The target is osmotically inducible protein OsmC.

Target sequence: MATRYRTSALNDDGGTGVSRVPDGLEVAVSNPLQPGHDTRASNPEQLLALAWATCLNATAQAIVSGAHRTAVRVEVALRDAEGREGYEFVVTAFVSGEGLDESDASSLAVAAHARCPISRLLQASPLAEVRGEAWSAI

Starting antibody Fv, numbered sequentially along each chain: VH: QITLKESGPTLVKPTQTLTLTCTVSGFSLTHKNVHWIRQPPGKALEWLGVIRYNDDKDYNAAFMSRLTITKDNSKNQVVLTMNNMDPVDTATYYCARSEAFLEYFDYWGQGTLVTVSS VL: DIQMTQSPSSLSASVGDRVTITCKASQDIDMVIAWYQQKPGKAPKLLIYDASNRATGVPDRFSGSGYGTDFTFTISSLQPEDIATYFCQQTFELPLTFGQGTKLEIK

The predicted pose of the binder on its target:
Amino acid sequence: MATRYRTSALNDDGGTGVSRVPDGLEVAVSNPLQPGHDTRASNPEQLLALAWATCLNATAQAIVSGAHRTAVRVEVALRDAEGREGYEFVVTAFVSGEGLDESDASSLAVAAHARCPISRLLQASPLAEVRGEAWSAI
Amino acid sequence: QITLKESGPTLVKPTQTLTLTCTVSGFSLTHKNVHWIRQPPGKALEWLGVIRYNDDKDYNAAFMSRLTITKDNSKNQVVLTMNNMDPVDTATYYCARSEAFLEYFDYWGQGTLVTVSS
Amino acid sequence: DIQMTQSPSSLSASVGDRVTITCKASQDIDMVIAWYQQKPGKAPKLLIYDASNRATGVPDRFSGSGYGTDFTFTISSLQPEDIATYFCQQTFELPLTFGQGTKLEIK
């Protein structure tokens, strides 16, 4: 069993403070539910969205093998958990490709989701979903 | 209604070239992929190759030296050419459709039996 | 090439029985597997894709499951019209490959 890459992250401040990779990335975080939170700082919702968008788009690009420019955007919503105390995330990824209509983008989305390592972690959750969308130049 | 139909000769002599045409209807060849698949009598299906929505092609390495797939989007036709036929190539030949990026075969032609014998 | 190995090669069952067919991939293919039904003299028909999704118009007695290398196809209550050969197929990498098939007969 061969590990290809290993990394770690630390947060010892909680929802407001710093999350960091040792000898690497530092991210200021602020709890968006707190009055007066720092809107330039990040949060678990944004970090999850960035991680999945990055991983899923890398997978989509491998599938298309240079035939299209691809993009992934991820929406993460925080809501009250259904039927229990606490919160839950609802996460939707949208896959698009330059020159692909929504139908072709949907087939790319399904194919990428089946191969993406983050999607593999999420596959059993009814709260995570992948769709295609029309290409947007931004 | 989505259809695919294979046409061409049903009897071919050894060493001859097989040419089969798949005529499609109900979808555009610029949005879907078309595959060629064969089934020798009583045996498993064998994937031969694909021509994709964007004209990209792939062939099964076992056949690639004698296999060519082309298409004409305006005629709704995909053509298989297979050189140097041998009796072991006797099979039912199908064309089948897939999505651009999910290569499962959601629509198939009826198939055409090609017999290779002297 | 990824080899797809089906079990059993043939199967006899009664109307109303639960039928299970398995397919084993020679390497991890995630969930990228399809199942087809082929009746005598006919082209295959797609039943299940991405391991567990029913194709349009497929009765809900047909189902699939699995991840990685081991996959299962199930008919929950066998009907007379289900007499056919069933195949699995992977689309994880080229060449696309099929299982050898399972011939299903009614007792």

Every structure and binding outcome here is predicted from modelled complexes, not measured.

## Variant 1

If arginine in place of heavy His31 were the only difference from the start, our first reference, would binding remain the same?

Prediction: Yes, about the same. In CDR-H1, histidine hydrogen-bonds to target Asp104, while arginine forms salt bridges with target Asp101 and Asp104. The cost of desolvating these charges may cancel their attraction. Histidine stays.

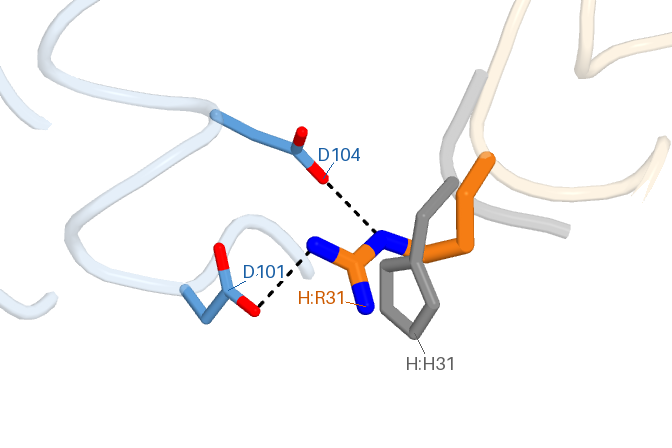
Arginine (orange) in place of heavy His31 (gray), with target Asp101 and Asp104 (blue). Only one of the repeated predictions is pictured each time, with dashes for its possible hydrogen bonds; the description keeps to bonds found in a majority of the models.

## Variant 2

Would glutamate in place of heavy Asp58 be an affinity-maturing replacement?

Prediction: No, affinity stays roughly flat. Neither acid makes lasting contact with the target from this CDR-H2 position, so the reference keeps aspartate.

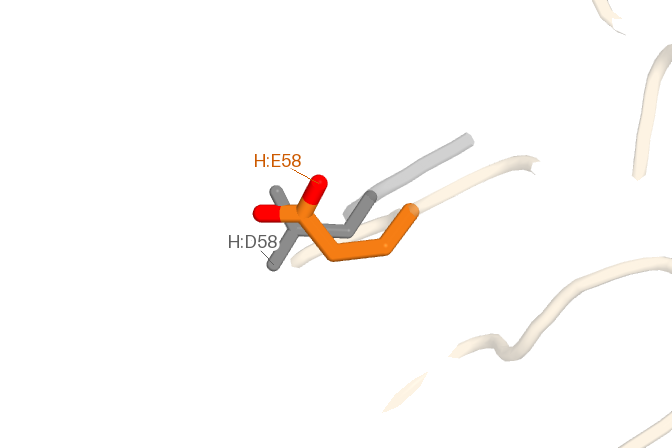
Glutamate in place of heavy Asp58, with no target residue near enough to draw.

## Variant 3

Would arginine in place of light Met31, with phenylalanine in place of light Val32, be a gain or a loss for binding?

Prediction: A large gain, and this becomes the reference. In CDR-L1, valine only grazes target Ala114 and Arg115, whereas phenylalanine rests against both. Arginine trades methionine's contact with target Ala114 for a hydrogen bond to target Gln123, though it sits near the similarly charged target Arg120.

Elsewhere, heavy His31 gains packing against target Asp104, light Asp28 loses its salt bridge to target Arg120, and light Tyr67 leaves target Arg120 and Gln123. The ring plausibly fills space against the helix, but neither replacement is tested alone.

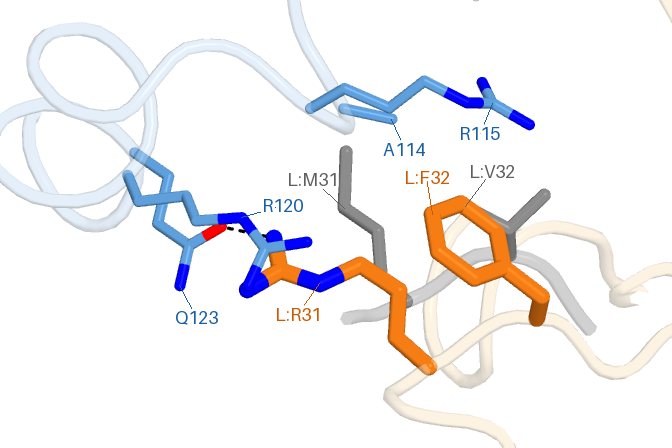
Arginine and phenylalanine in place of light Met31 and Val32, with target Ala114, Arg115, Arg120 and Gln123.

## Variant 4

What would you expect from threonine in place of heavy Phe101 and glycine in place of heavy Leu102?

Prediction: Expect much weaker binding. In CDR-H3, phenylalanine nestles against target Ile63, Val64, Leu100, Ser107 and Leu108, and leucine against target Ser107, Val110 and Ala111. The variant cannot be placed reliably, probably because small residues leave this largely hydrophobic patch uncovered. Both originals stay.

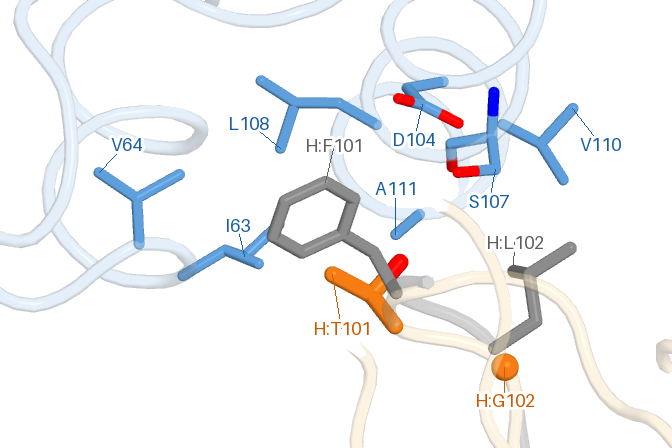
Threonine and glycine in place of heavy Phe101 and Leu102, overlaid on the reference pose, with target Val64, Ser107, Leu108 and Val110.

## Variant 5

With threonine in place of heavy Glu99 as the only difference, would binding remain the same?

Prediction: No, it would fall sharply. This CDR-H3 glutamate lies against target Ser107, close to the negative charge of target Asp104. Threonine removes that potential repulsion, yet yields no dependable bound model. Perhaps a short, branched side chain fits poorly. Glutamate stays.

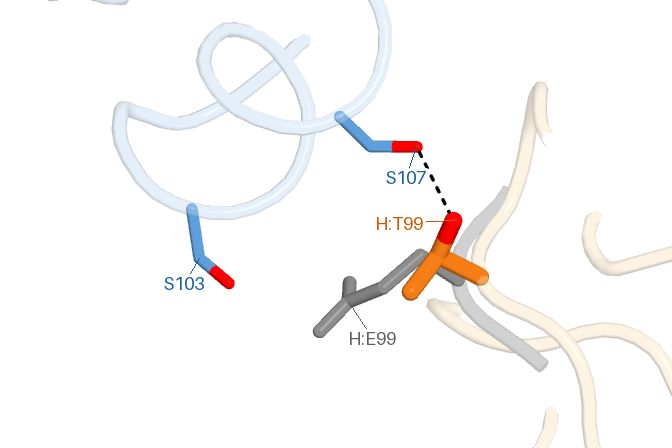
Threonine in place of heavy Glu99, with target Ser103 and Ser107.

## Variant 6

Would phenylalanine in place of heavy Leu102, with leucine in place of light Phe32, mature affinity?

Prediction: No, it erodes affinity severely. The originals cover target Ser107, Val110, Ala111, Ala114 and Arg115. Swapping them preserves hydrophobicity but leaves the binding geometry uncertain, suggesting that shape matters at one or both sites. Neither replacement is kept.

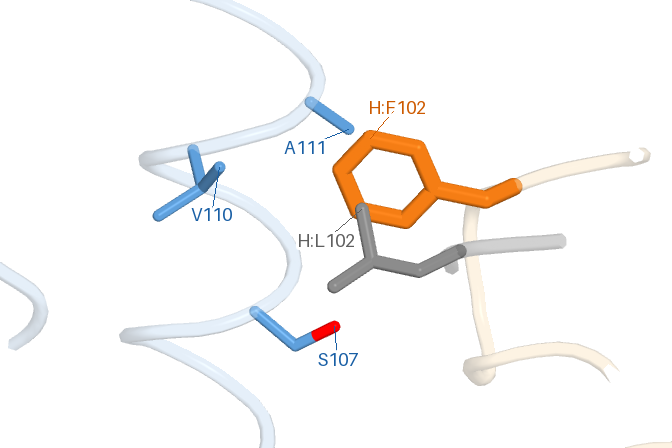
Phenylalanine in place of heavy Leu102, with target Ser107, Val110 and Ala111.

## Variant 7

Would glutamine in place of heavy Glu99 be a gain or a loss?

Prediction: A loss. Glutamine still touches target Ser107 and removes the like charge near target Asp104, while light Arg31 gains a hydrogen bond to the backbone of target Ala114. These contacts do not explain the decline. Glutamate again stays.

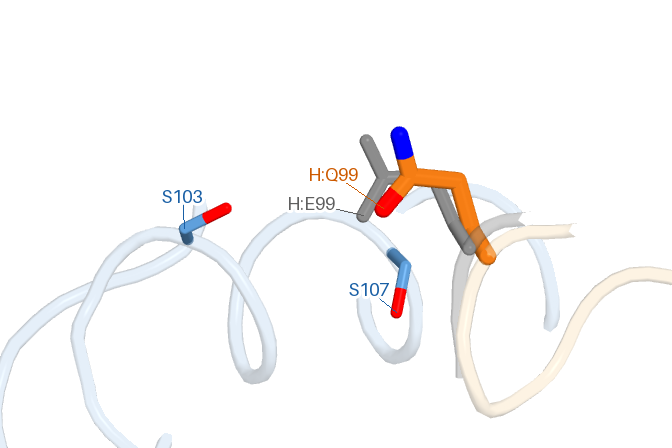
Glutamine in place of heavy Glu99, with target Ser103 and Ser107.

## Variant 8

What would you expect from histidine in place of heavy Tyr53 and leucine in place of light Tyr49?

Prediction: Expect far weaker binding. CDR-H2 loses its hydrogen bond to target His68, and the light framework its faint contact with target Val110. Light Arg31 gains contacts with target Ala114, and light Tyr67 a hydrogen bond to target Arg120, apparently without compensating. Either shorter side chain could be responsible, and both tyrosines stay.

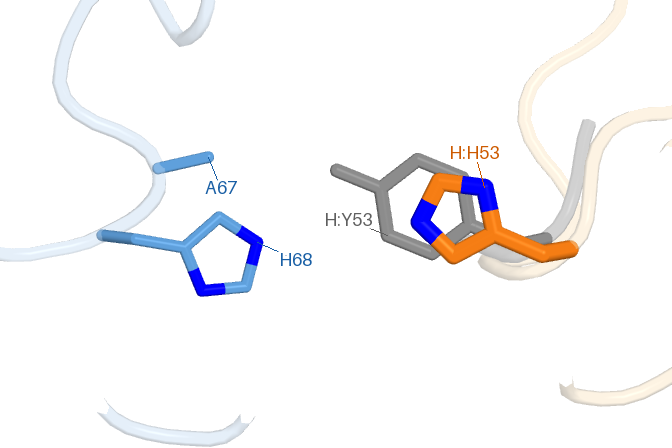
Histidine in place of heavy Tyr53, with target Ala67 and His68.

## Variant 9

If glutamine in place of light Arg31 were the only difference, would binding hold steady?

Prediction: Yes, roughly. Arginine's hydrogen bond to target Gln123 gives way to bonds with target Arg120 and the backbone of target Ala114, and light Tyr67 also bonds to that arginine. One polar arrangement seems as good as the other, and the reference stands.

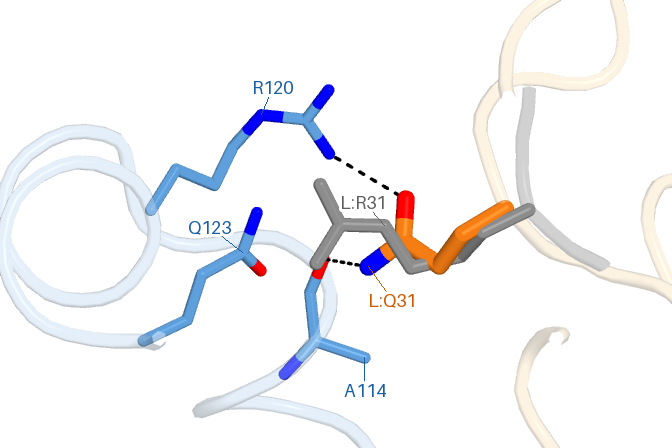
Glutamine in place of light Arg31, with target Ala114, Arg120 and Gln123.

## Variant 10

Would asparagine in place of light Asp30 count as affinity maturation?

Prediction: No, it erodes affinity. In the reference, this CDR-L1 aspartate forms a salt bridge with target Arg120. Neutral asparagine merely brushes target Ala114 and Arg120. The lost charge pair probably outweighs the new contacts that light Arg31 and Tyr67 make with those residues. Aspartate stays.

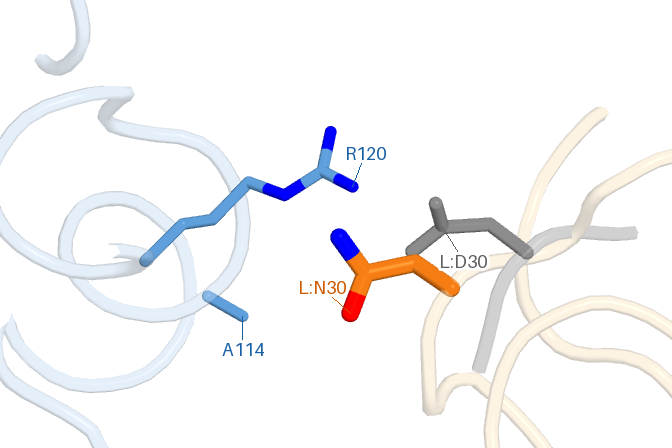
Asparagine in place of light Asp30, with target Ala114 and Arg120.

## Variant 11

Would arginine in place of heavy Lys32, with tyrosine in place of light Phe32, be a gain or a loss?

Prediction: A large loss. Lysine hydrogen-bonds to target Ser103, and phenylalanine lies against target Ala114 and Arg115. The bulkier arginine or added hydroxyl may not fit, but no trustworthy complex emerges to show which. Neither is kept.

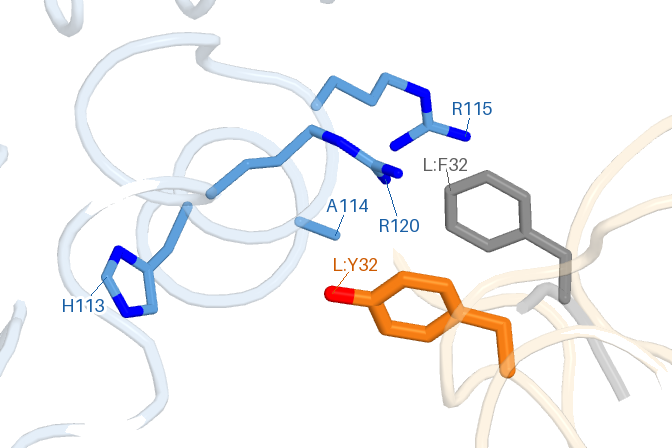
Tyrosine in place of light Phe32, with target His113, Ala114, Arg115 and Arg120.

## Variant 12

What would you expect from isoleucine in place of heavy Leu102?

Prediction: Expect weaker binding. Isoleucine retains contact with target Val110 and Ala111 but loses target Ser107. Branching nearer the backbone seems to suit this helical surface less well, so leucine stays.

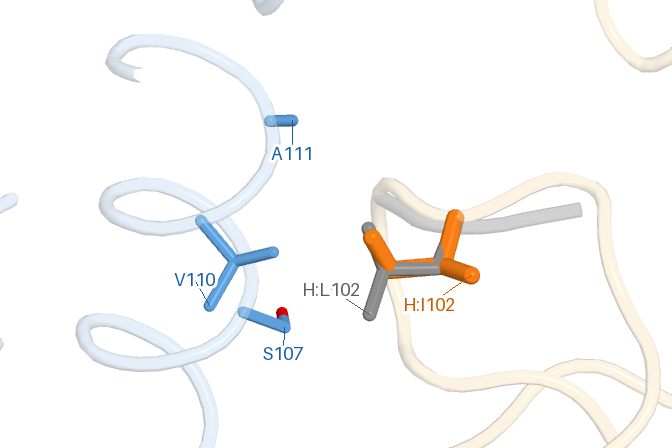
Isoleucine in place of heavy Leu102, with target Ser107, Val110 and Ala111.

## Variant 13

With only histidine in place of heavy Lys32, would binding remain the same?

Prediction: Yes, about the same. CDR-H1 loses its hydrogen bond to target Ser103, while heavy Phe101 gains a backbone hydrogen bond to target Ser107, possibly an even trade. The reference keeps lysine.

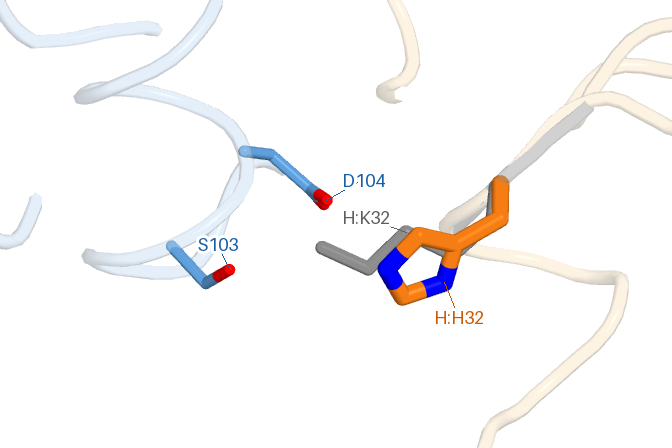
Histidine in place of heavy Lys32, with target Ser103 and Asp104.

## Variant 14

Would tryptophan in place of heavy Tyr104 be an affinity-maturing replacement?

Prediction: Yes, it matures affinity, and this becomes the reference. The CDR-H3 tyrosine scarcely reaches target Val110, whereas tryptophan presses against it. The larger ring system probably buries more of this hydrophobic side chain.

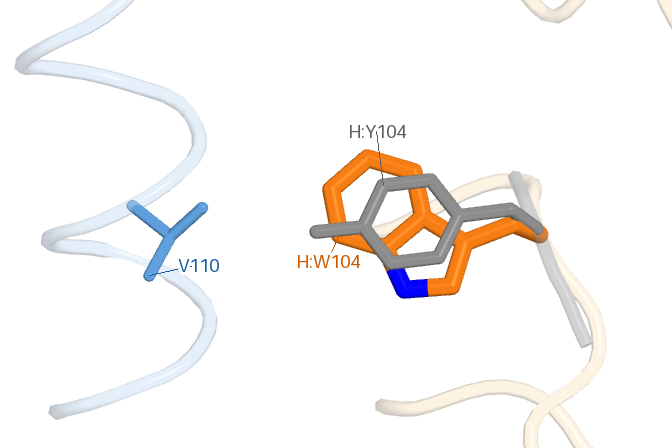
Tryptophan in place of heavy Tyr104, with target Val110.

## Variant 15

Would arginine in place of light Tyr49, with asparagine in place of light Asp50, be a gain or a loss?

Prediction: A large loss. Both originals skim target Val110, and the CDR-L2 aspartate also target Ala114. Such slight contacts explain little, and the variant has no convincing bound arrangement. Added positive charge beside a hydrophobic patch may be unfavorable. Both originals stay.

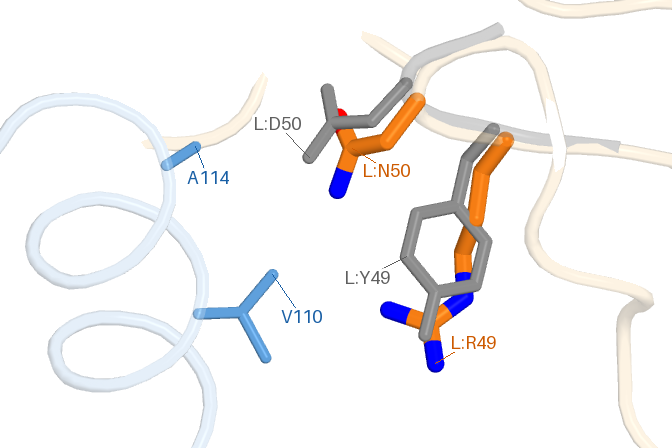
Arginine and asparagine in place of light Tyr49 and Asp50, overlaid on the reference pose, with target Val110 and Ala114.

## Variant 16

What would you expect from aspartate in place of light Arg31?

Prediction: Expect weaker binding. Aspartate forms a salt bridge with target Arg120, but light Asp30 loses its own, and the hydrogen bond to target Gln123 disappears. The neighboring acids appear to compete for one partner. Arginine stays.

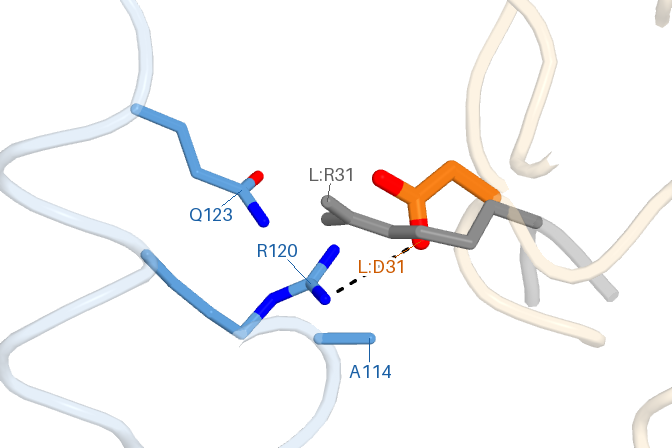
Aspartate in place of light Arg31, with target Ala114, Arg120 and Gln123.

## Variant 17

With arginine in place of heavy His31 and tyrosine in place of heavy Trp104, would binding remain the same?

Prediction: No, it would drop steeply. Arginine exchanges histidine's hydrogen bond for salt bridges to target Asp101 and Asp104, and light Arg31 gains contacts with target Ala114. However, tyrosine hardly reaches target Val110, and heavy Lys32 loses its bond to target Ser103. Variant 14 suggests that losing tryptophan contributes, though it may not explain the whole drop. Neither replacement is kept.

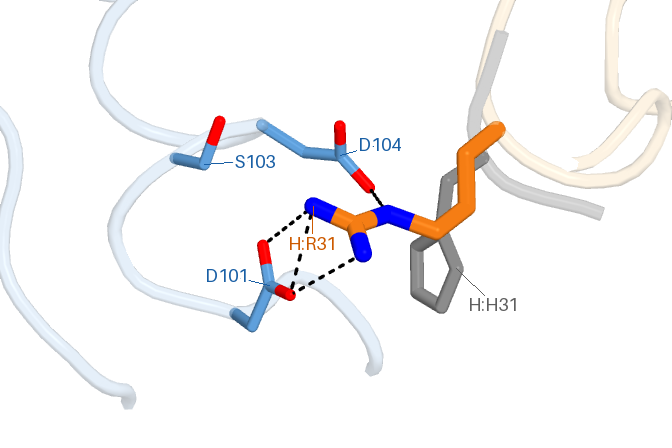
Arginine in place of heavy His31, with target Asp101, Ser103 and Asp104.

## What OsmC wants from a binder

The best design is variant 14, carrying light Arg31, light Phe32 and heavy Trp104. It is predicted to bind far better than the start, with moderate confidence in the modelled interface.

Final sequence: VH: QITLKESGPTLVKPTQTLTLTCTVSGFSLTHKNVHWIRQPPGKALEWLGVIRYNDDKDYNAAFMSRLTITKDNSKNQVVLTMNNMDPVDTATYYCARSEAFLEWFDYWGQGTLVTVSS VL: DIQMTQSPSSLSASVGDRVTITCKASQDIDRFIAWYQQKPGKAPKLLIYDASNRATGVPDRFSGSGYGTDFTFTISSLQPEDIATYFCQQTFELPLTFGQGTKLEIK

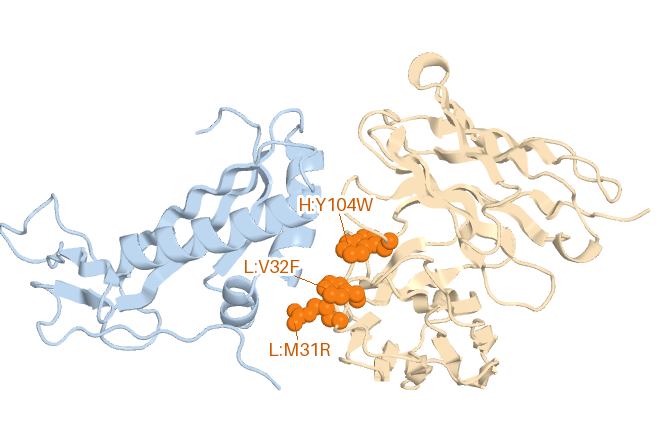
The final complex, with the target pale blue, the binder pale orange and side chains that differ from the start as orange spheres.

The predictions favor closely fitted hydrophobic side chains along the target's helical surface from Ser107 to Arg115: phenylalanine at heavy 101, leucine at heavy 102, tryptophan at heavy 104 and phenylalanine at light 32. The evidence for both phenylalanines comes only from paired replacements.

Around this core, they favor glutamate at heavy 99, aspartate at light 30 to pair with target Arg120, and a long polar residue, arginine or glutamine, at light 31. Heavy Tyr53, light Tyr49 and light Asp50 seem worth keeping, although their individual roles are unresolved.

The predictions argue against shrinking or reshuffling the hydrophobic core, placing a second acid at light 31, or assuming that another salt bridge will raise predicted affinity.